# Designing a minibinder against an archaeal NusA

The surface covered by this binder combined an exposed strand near the target's N-terminus, a neighboring patch of hydrophobic side chains, and a rim of charged residues. It belongs to a probable transcription termination protein, NusA, from Candidatus Altarchaeota; the sequence used may be a single domain.

Target: MNKIRFDADEIKLISMFESTTGAKVNDFLMDSNLLCFLVKQGDMGLAIGKNGSKVEKLRRSLGRNILVLEHSDDPEKFIENMFHPVEVHGLEVGDTPDGLMATVQISIEDRSRAIGREGSRIRMVKALAKRHHNIGNINLRAV

Starting binder, 90 residues: MSREEELEELERELEREFEENAEEIEELEENAENKGESFEVPQDVFDALVKNMKDRPDSYKFVLKAAMLIYILQKKDPEKAERLINKILQ

This is the structural model for those sequences.
């Protein structure tokens, strides 16, 4: 049985994010490279701020790279949001014997951005997609 | 009972338990913030809490508080913890 561990940083990070932006957080993931905030549908503008000002303020205050993603109840829109601002050129979400799978087409120039340093972004995106939409696998295709 | 009614009942039960265990939750929050202490819950329980509570205005903070409650109850009142876990995973 897998367990998830929490420490002081998560409580403080969520509180600082919400107080700085006014956006509400639906989920949060972090690793050594990246803090990822999944904000409530509709709160993306609050979270980013004018010209990205709030995210930049948080990045300076926390000394960490920050990724802000927007929740959606629609699985396809959710997956598109997970790669923002990388443009998704094609997307299919379909049933397989092993559960739902998303096939996501992005440009070859965007591939490293979608994956993130040491795979941090794609691992977090896969975890969010599984938790929120039961999408068990994401297959990136460079076009 | 509809799924919406089940979730509302679970939320009310969690809120009641928050009040009954408020001192221990506050202590855990302070120790996590000030002393670097950690707590843990089963991954599947946490995933279900996040999914079930997404519509609350303060959803992730509510989920963290529920996770702290489960951690506390697993030590203090394991039978109650098991009943809450089963309702969360339902």
């Amino acid at each position: 049985m897998n367990k998830i561990r929490f420490d002081a940083d998560e409580i403080k990070l969520i509180s600082m994010f919400e107080s700085t932006t006014g956006a509400k957080v639906n989920d949060f993931l972090m690793d050594s490279n990246l803090l990822c905030f999944l904000v409530k549908q509709g709160d993306m503008g609050l979270a980013i701020g004018k010209n990205g000002s709030k995210v930049e303020k948080l990045r300076r205050s926390l000394g960490r790279n920050i990724l802000v993603l927007e929740h959606s109840d629609d699985p396809e829109k959710f997956i598109e949001n997970m790669f923002h601002p990388v443009e998704v050129h094609g997307l299919e979400v379909g049933d397989t014997p092993d559960g739902l799978m998303a096939t996501v087409q992005i440009s070859i120039e965007d591939r490293s951005r979608a994956i993130g340093r040491e795979g941090s972004r794609i691992r977090m995106v896969k975890a969010l997609a599984k938790r929120h939409h039961n999408i068990g696998n994401i297959n990136l295709r460079a076009v | 009972m509809s799924r919406e009614e089940e979730l509302e009942e679970l939320e009310r039960e969690l809120e009641r338990e928050f009040e009954e265990n408020a001192e221990e939750i506050e202590e855990l929050e302070e120790n996590a913030e000030n002393k670097g202490e950690s707590f843990e819950v089963p991954q599947d329980v946490f995933d279900a809490l996040v999914k079930n509570m997404k519509d609350r205005p303060d959803s992730y903070k509510f989920v963290l508080k529920a996770a702290m409650l489960i951690y506390i109850l697993q030590k203090k009142d394991p039978e109650k913890a098991e009943r809450l876990i089963n309702k969360i995973l339902q």

The binder's first strand paired with target I4 and F6. Its first helix met target A8 and K12, its second lay against target R131, and its third reached across target I14 and the stretch from V25 to F28.

All structures were computed, as was every judgment that a change strengthened, weakened or preserved binding; nothing was measured. Each round altered the template, meaning the best design so far, and a variant replaced it only if predicted to bind better.

## Round 1: E40M

The short version for E40M: likely no change in binding. On the binder's first strand, E40 had formed salt bridges with target K3 and R5. Methionine lost both but still lay against those residues, while binder V41 gained contact with target F6 and binder Y60 a hydrogen bond to target E10. The salt bridges appeared dispensable, perhaps because exposed ion pairs compete with water.

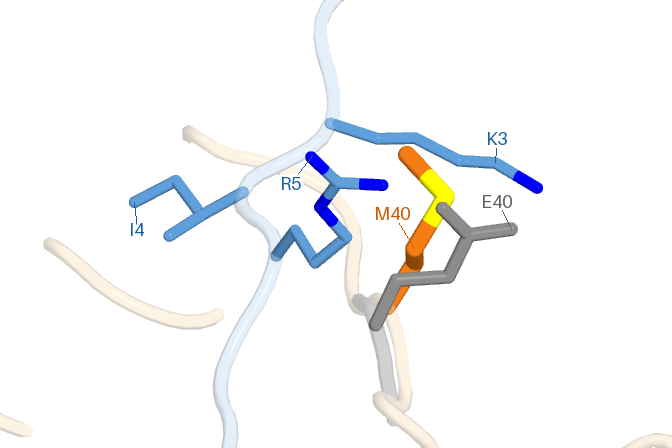
E40M beside target K3, I4 and R5, with the old side chain gray, the new one orange and target residues blue. These views use one predicted model apiece and draw its polar contacts as dashes; the text goes by what most predictions agree on, which may be fewer bonds.

## Round 2: Q43Y and S59Y

The Q43Y and S59Y variant was predicted to lose a great deal of affinity. In the binder's second helix, Q43 had made a backbone hydrogen bond with target N2; in the third, S59 had hydrogen-bonded to target V25 and N26. The variant could not be placed reliably. Either ring may have been too bulky, but their effects could not be separated.

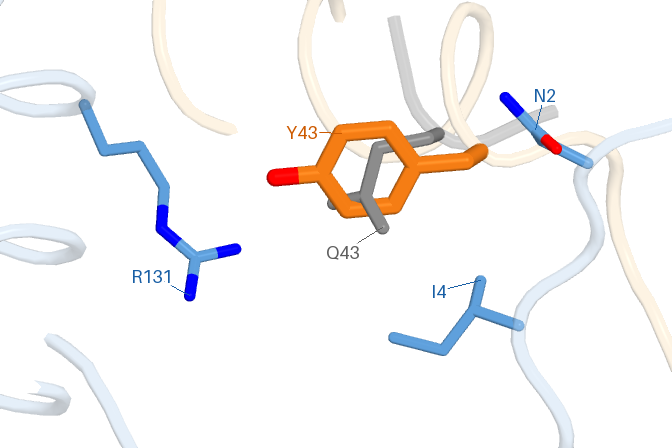
Q43Y with target N2, I4 and R131.

## Round 3: K51E

The K51E variant was compared with the template, and its predicted binding was worse. Lysine and glutamate alike only grazed target R131 from the second helix. Elsewhere, binder V50 lost contact with target D27, and binder D58 gained a salt bridge to target K24 but approached the like-charged target E18. Those shifts may have mattered; the local contacts explained little.

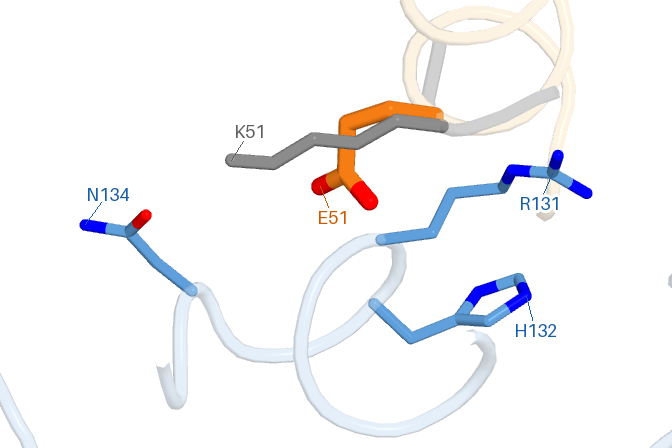
K51E with target R131, H132 and N134.

## Round 4: E40W and V41Q

E40W with V41Q was evaluated for its effect on binding, and the prediction was strongly unfavorable. These strand positions had supplied the salt bridges to target K3 and R5 and a backbone hydrogen bond to target I4. No dependable model of the complex emerged. Since round 1 had tolerated losing the salt bridges, tryptophan's bulk or the loss of strand-favoring valine seemed likelier causes.

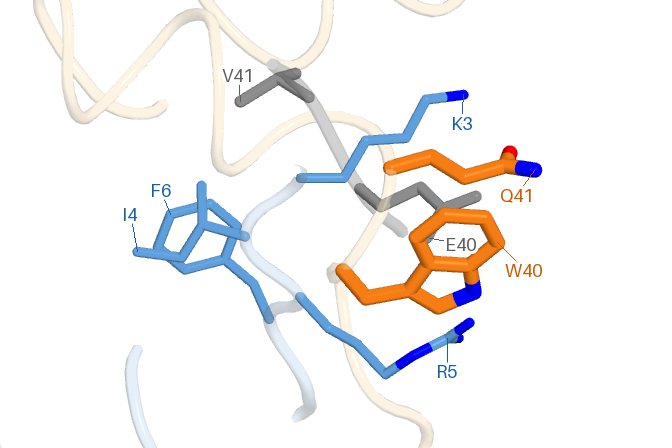
E40W and V41Q laid onto the earlier design's pose, with target K3, I4, R5 and F6.

## Round 5: Q43M

Predicted binding with Q43M held. At the start of the second helix, methionine kept the backbone hydrogen bond and contact with target N2, though it no longer touched target I4. A main-chain bond can survive a new side chain, which probably explained the tolerance. The template kept glutamine.

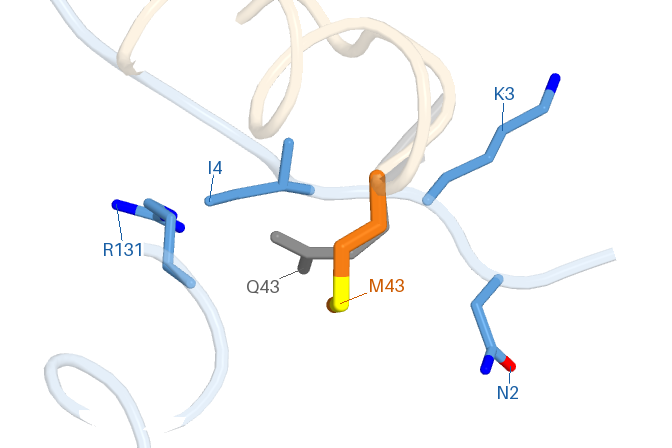
Q43M with target N2, K3, I4 and R131.

## Round 6: K61Y

In terms of predicted binding, K61Y was a step backward from the template. From the third helix, lysine had rested on target I14 and S15 and formed a salt bridge with target E18. Tyrosine touched all three and added hydrogen bonds to target S15, but carried no charge. The new bonds apparently did not repay the lost ion pair.

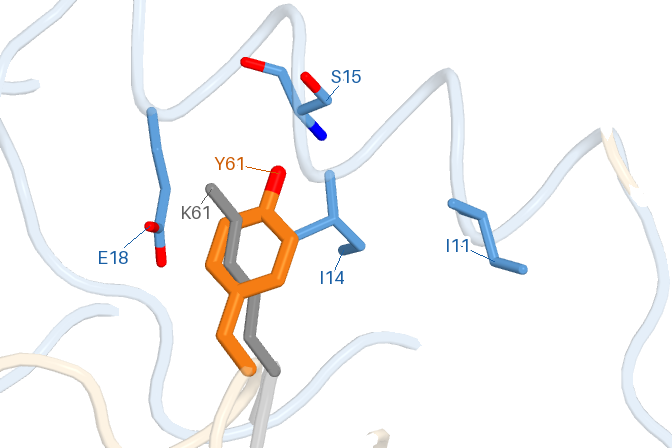
K61Y with target I11, I14, S15 and E18.

## Round 7: V41E and S59E

The short version for V41E with S59E: likely much worse binding. Binder V41 had paired with the backbone of target I4, and binder S59 had hydrogen-bonded to target V25 and N26. The variant's position on the target was uncertain. Charges are costly to shield from water at close contacts, so either glutamate could have been responsible.

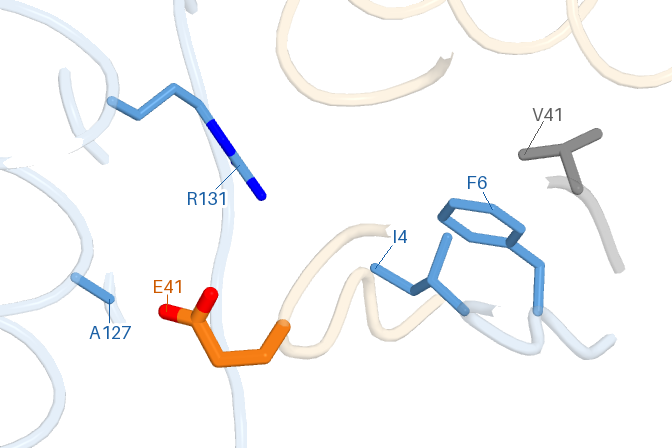
V41E laid onto the earlier design's pose, with target I4, F6, A127 and R131.

## Round 8: V50Y

The V50Y variant was predicted to lose affinity. Valine, in the second helix, had fitted against target D27 and R131. With tyrosine there was no trustworthy placement from which to read new contacts. A plausible inference was that this space accommodated a compact side chain but not a large ring.

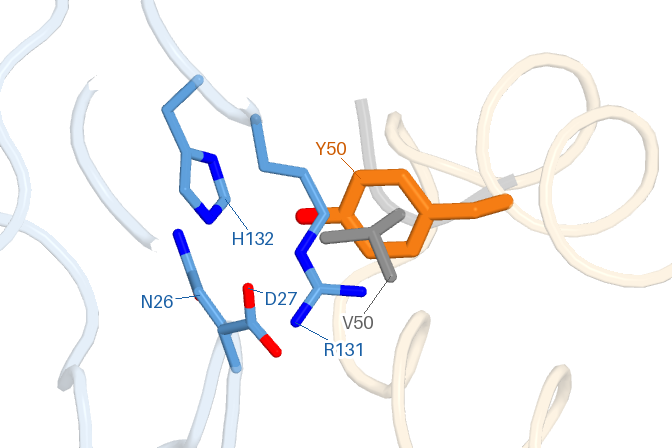
V50Y with target N26, D27, R131 and H132.

## Round 9: E33K and Y60K

The E33K and Y60K variant was set against the template, and its computed binding was far worse. No convincing complex was obtained. In the first helix, E33 had touched target K12, which lysine could repel. In the third, Y60 had covered target I14 and V25 through F28, a broad patch suited to a ring. Either change could have done the damage.

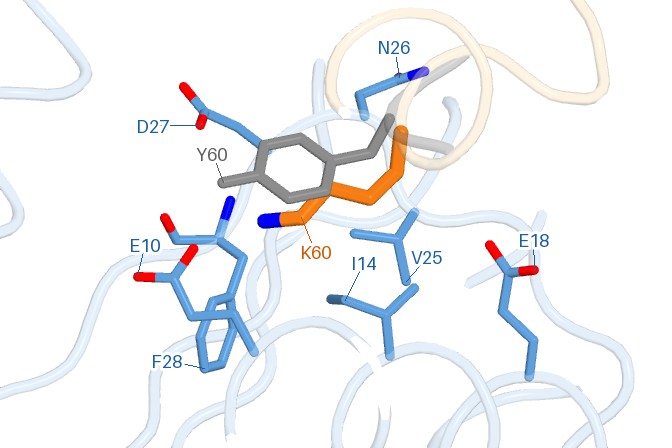
Y60K laid onto the earlier design's pose, with target E10, I14, E18, V25, N26, D27 and F28.

## Round 10: E33I and V41Y

For E33I with V41Y, the computed effect on binding was unfavorable. Binder position 33 traded contact with target K12 for target I11. Tyrosine at binder position 41 retained the backbone bond to target I4 and reached target F6. Removing an acid near a lysine, or crowding the paired strands, may have outweighed the added hydrophobic contact.

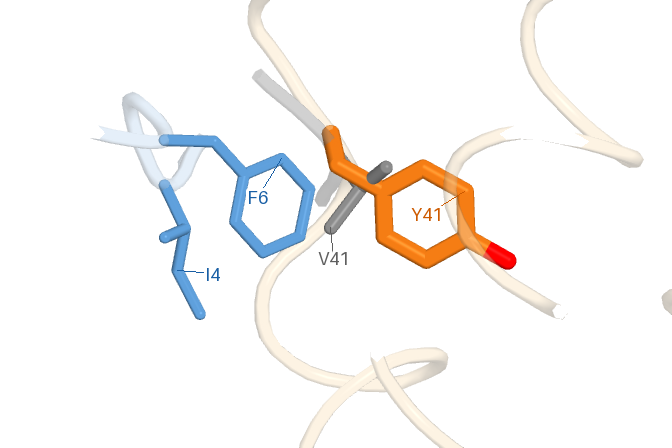
V41Y with target I4 and F6.

## Round 11: F46Y

Binding with F46Y was predicted to worsen. Both rings extended from the second helix to target I4, F6 and R131, so the contacts alone did not explain the loss. Tyrosine adds only a hydroxyl, which may have been poorly accommodated in this largely nonpolar setting, where it found no hydrogen-bond partner on the target.

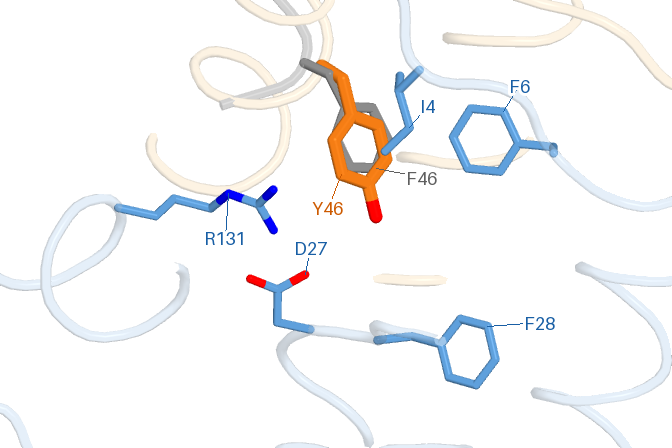
F46Y with target I4, F6, D27, F28 and R131.

## Round 12: K51R

In terms of predicted binding, K51R was an improvement over the template. Where lysine had only brushed target R131, arginine lay against it and hydrogen-bonded to its backbone. The longer reach and hydrogen-bond donors of arginine probably mattered, since lysine had the same charge and glutamate had also failed to engage. K51R was carried forward.

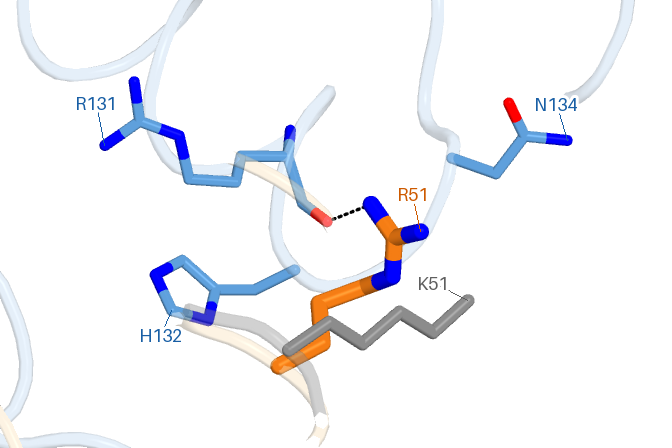
K51R with target R131, H132 and N134.

## Round 13: S38T and N52K

The short version for S38T with N52K: likely better binding. In the loop before the binder's first strand, threonine preserved serine's hydrogen bond to target R5 and extended its contacts to target F6 and D7. Binder position 52, in the second helix, made no lasting target contact with either residue. Threonine's extra methyl group offered the more visible explanation, but neither change was tested alone. Both entered the template.

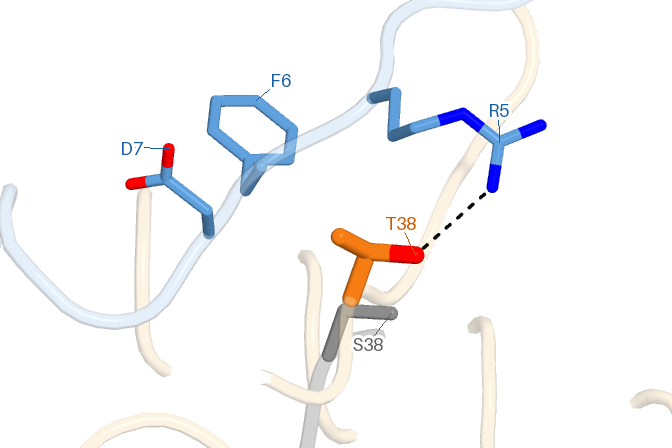
S38T with target R5, F6 and D7.

## Round 14: A32M

The A32M variant was predicted to gain affinity. Alanine, in the first helix, had touched only target A8, whereas methionine also reached target D7 and I11. Its flexible, nonpolar chain presumably covered surface that alanine left open. A32M joined the template.

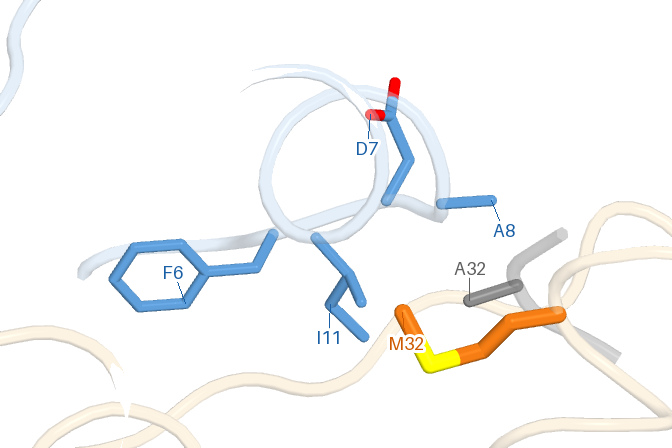
A32M with target F6, D7, A8 and I11.

## Round 15: S59A

The S59A variant was compared with the template, and its predicted binding was equivalent. Alanine gave up the hydrogen bonds from the third helix to target V25 and N26 and made only glancing contact. Small size may therefore have mattered more than the hydroxyl, consistent with the paired changes of rounds 2 and 7. Serine stayed.

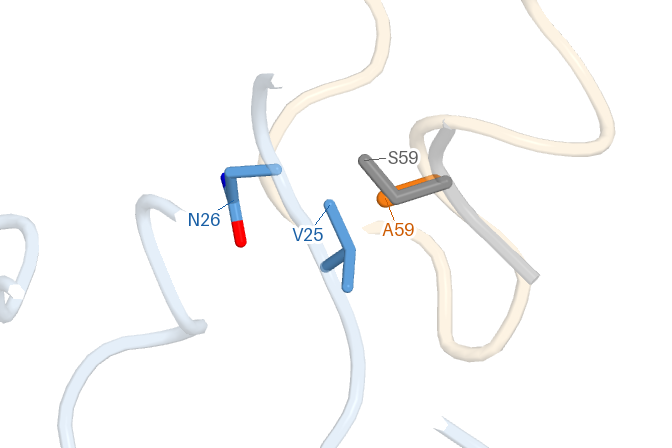
S59A with target V25 and N26.

## Round 16: F46W and Y60H

F46W with Y60H was evaluated, and the predicted effect on binding was strongly unfavorable. Tryptophan kept contact with target I4 and F6 but lost R131. Histidine retained target I14 and hydrogen-bonded to E18, but abandoned V25 through F28, including a backbone bond to V25. Binder K61 also lost target I14 and its salt bridge to E18, while binder K54 gained contact with target H71. Both aromatic sites had been disturbed, so neither change could be singled out.

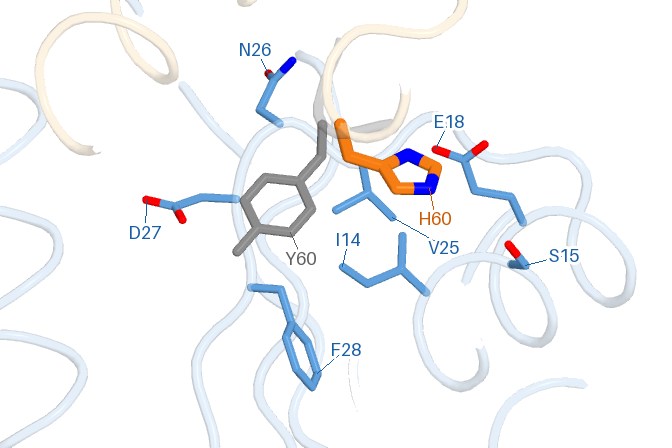
Y60H with target I14, S15, E18, V25, N26, D27 and F28.

## Round 17: E37H

Binding with E37H was expected to hold. Both side chains at this binder loop position scarcely reached target D7, suggesting that it lay at the margin of the interface. Binder M32 lost contact with target I11 without evident cost. The template was unchanged.

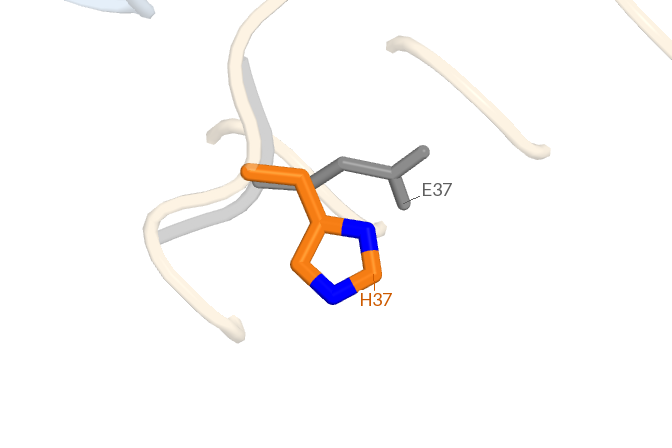
E37H, with no target residue close enough to be drawn.

## Round 18: D47L

In terms of predicted binding, D47L was a large step backward. Leucine still touched target R131 from the second helix but could not replace aspartate's salt bridge. Binder F46 and R51 also lost contact with target R131, and binder V50 with target D27. The aspartate may have held the arginine in position for its neighbors, making this ion pair more valuable than those in round 1.

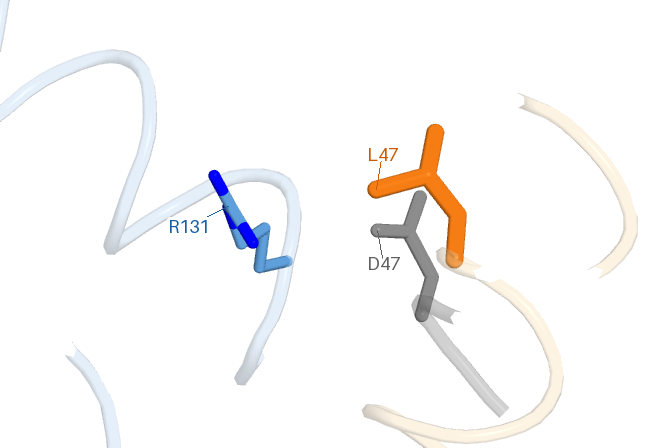
D47L with target R131.

## Round 19: D44P

The short version for D44P: likely no change in binding. Proline settled against target M1, which aspartate had only skimmed. The first turn of a helix often tolerates proline, and contact with a probably mobile chain end may have been worth little. The change was not kept.

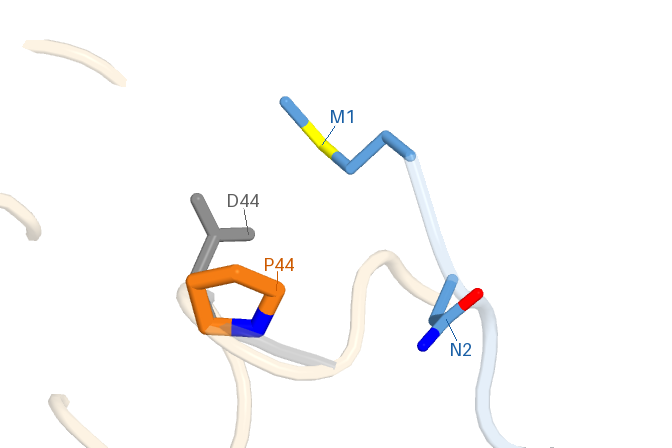
D44P with target M1 and N2.

## The final design

The best design came from round 14 and carried A32M, S38T, K51R and N52K. It was predicted to bind far better than the starting binder, with a confidently modelled interface.

Final binder: MSREEELEELERELEREFEENAEEIEELEENMENKGETFEVPQDVFDALVRKMKDRPDSYKFVLKAAMLIYILQKKDPEKAERLINKILQ

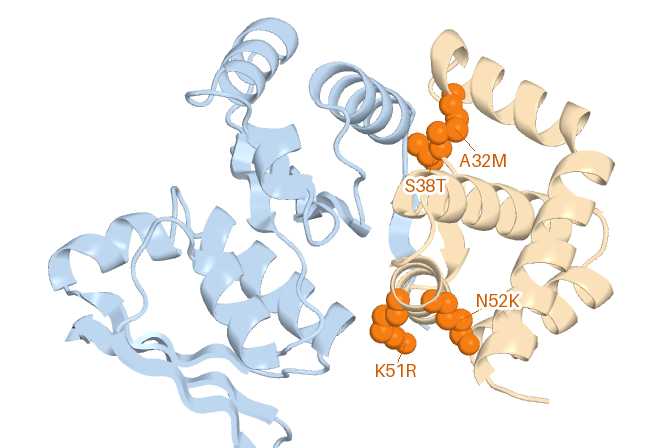
The whole final complex, with the target pale blue, the binder pale orange and side chains that differ from the start as orange spheres.

## What this target wants from a binder

The predictions favored backbone pairing of binder F39, V41 and Q43 with target F6, I4 and N2, flanked by well-fitted rings. Binder position 46 preferred phenylalanine over tyrosine against target I4 and F6. Binder Y60 spanned target I14 and V25 through F28, although it and V41 were only ever changed alongside other residues.

Around target R131, the models favored an acid at binder position 47, a compact valine at 50 and arginine at 51. They also favored a positive charge at binder position 61 facing target E18, methionine at 32 against target A8, and threonine at 38 together with lysine at 52. Binder positions 37, 40, 43, 44 and 59 each tolerated the single change tried there.

The predictions argued against removing the charges at binder positions 47 and 61, placing an acid at 51, or enlarging 46 and 50. Less certainly, they discouraged bulky or charged replacements at binder positions 41 and 59 and loss of the acid at 33, opposite target K12.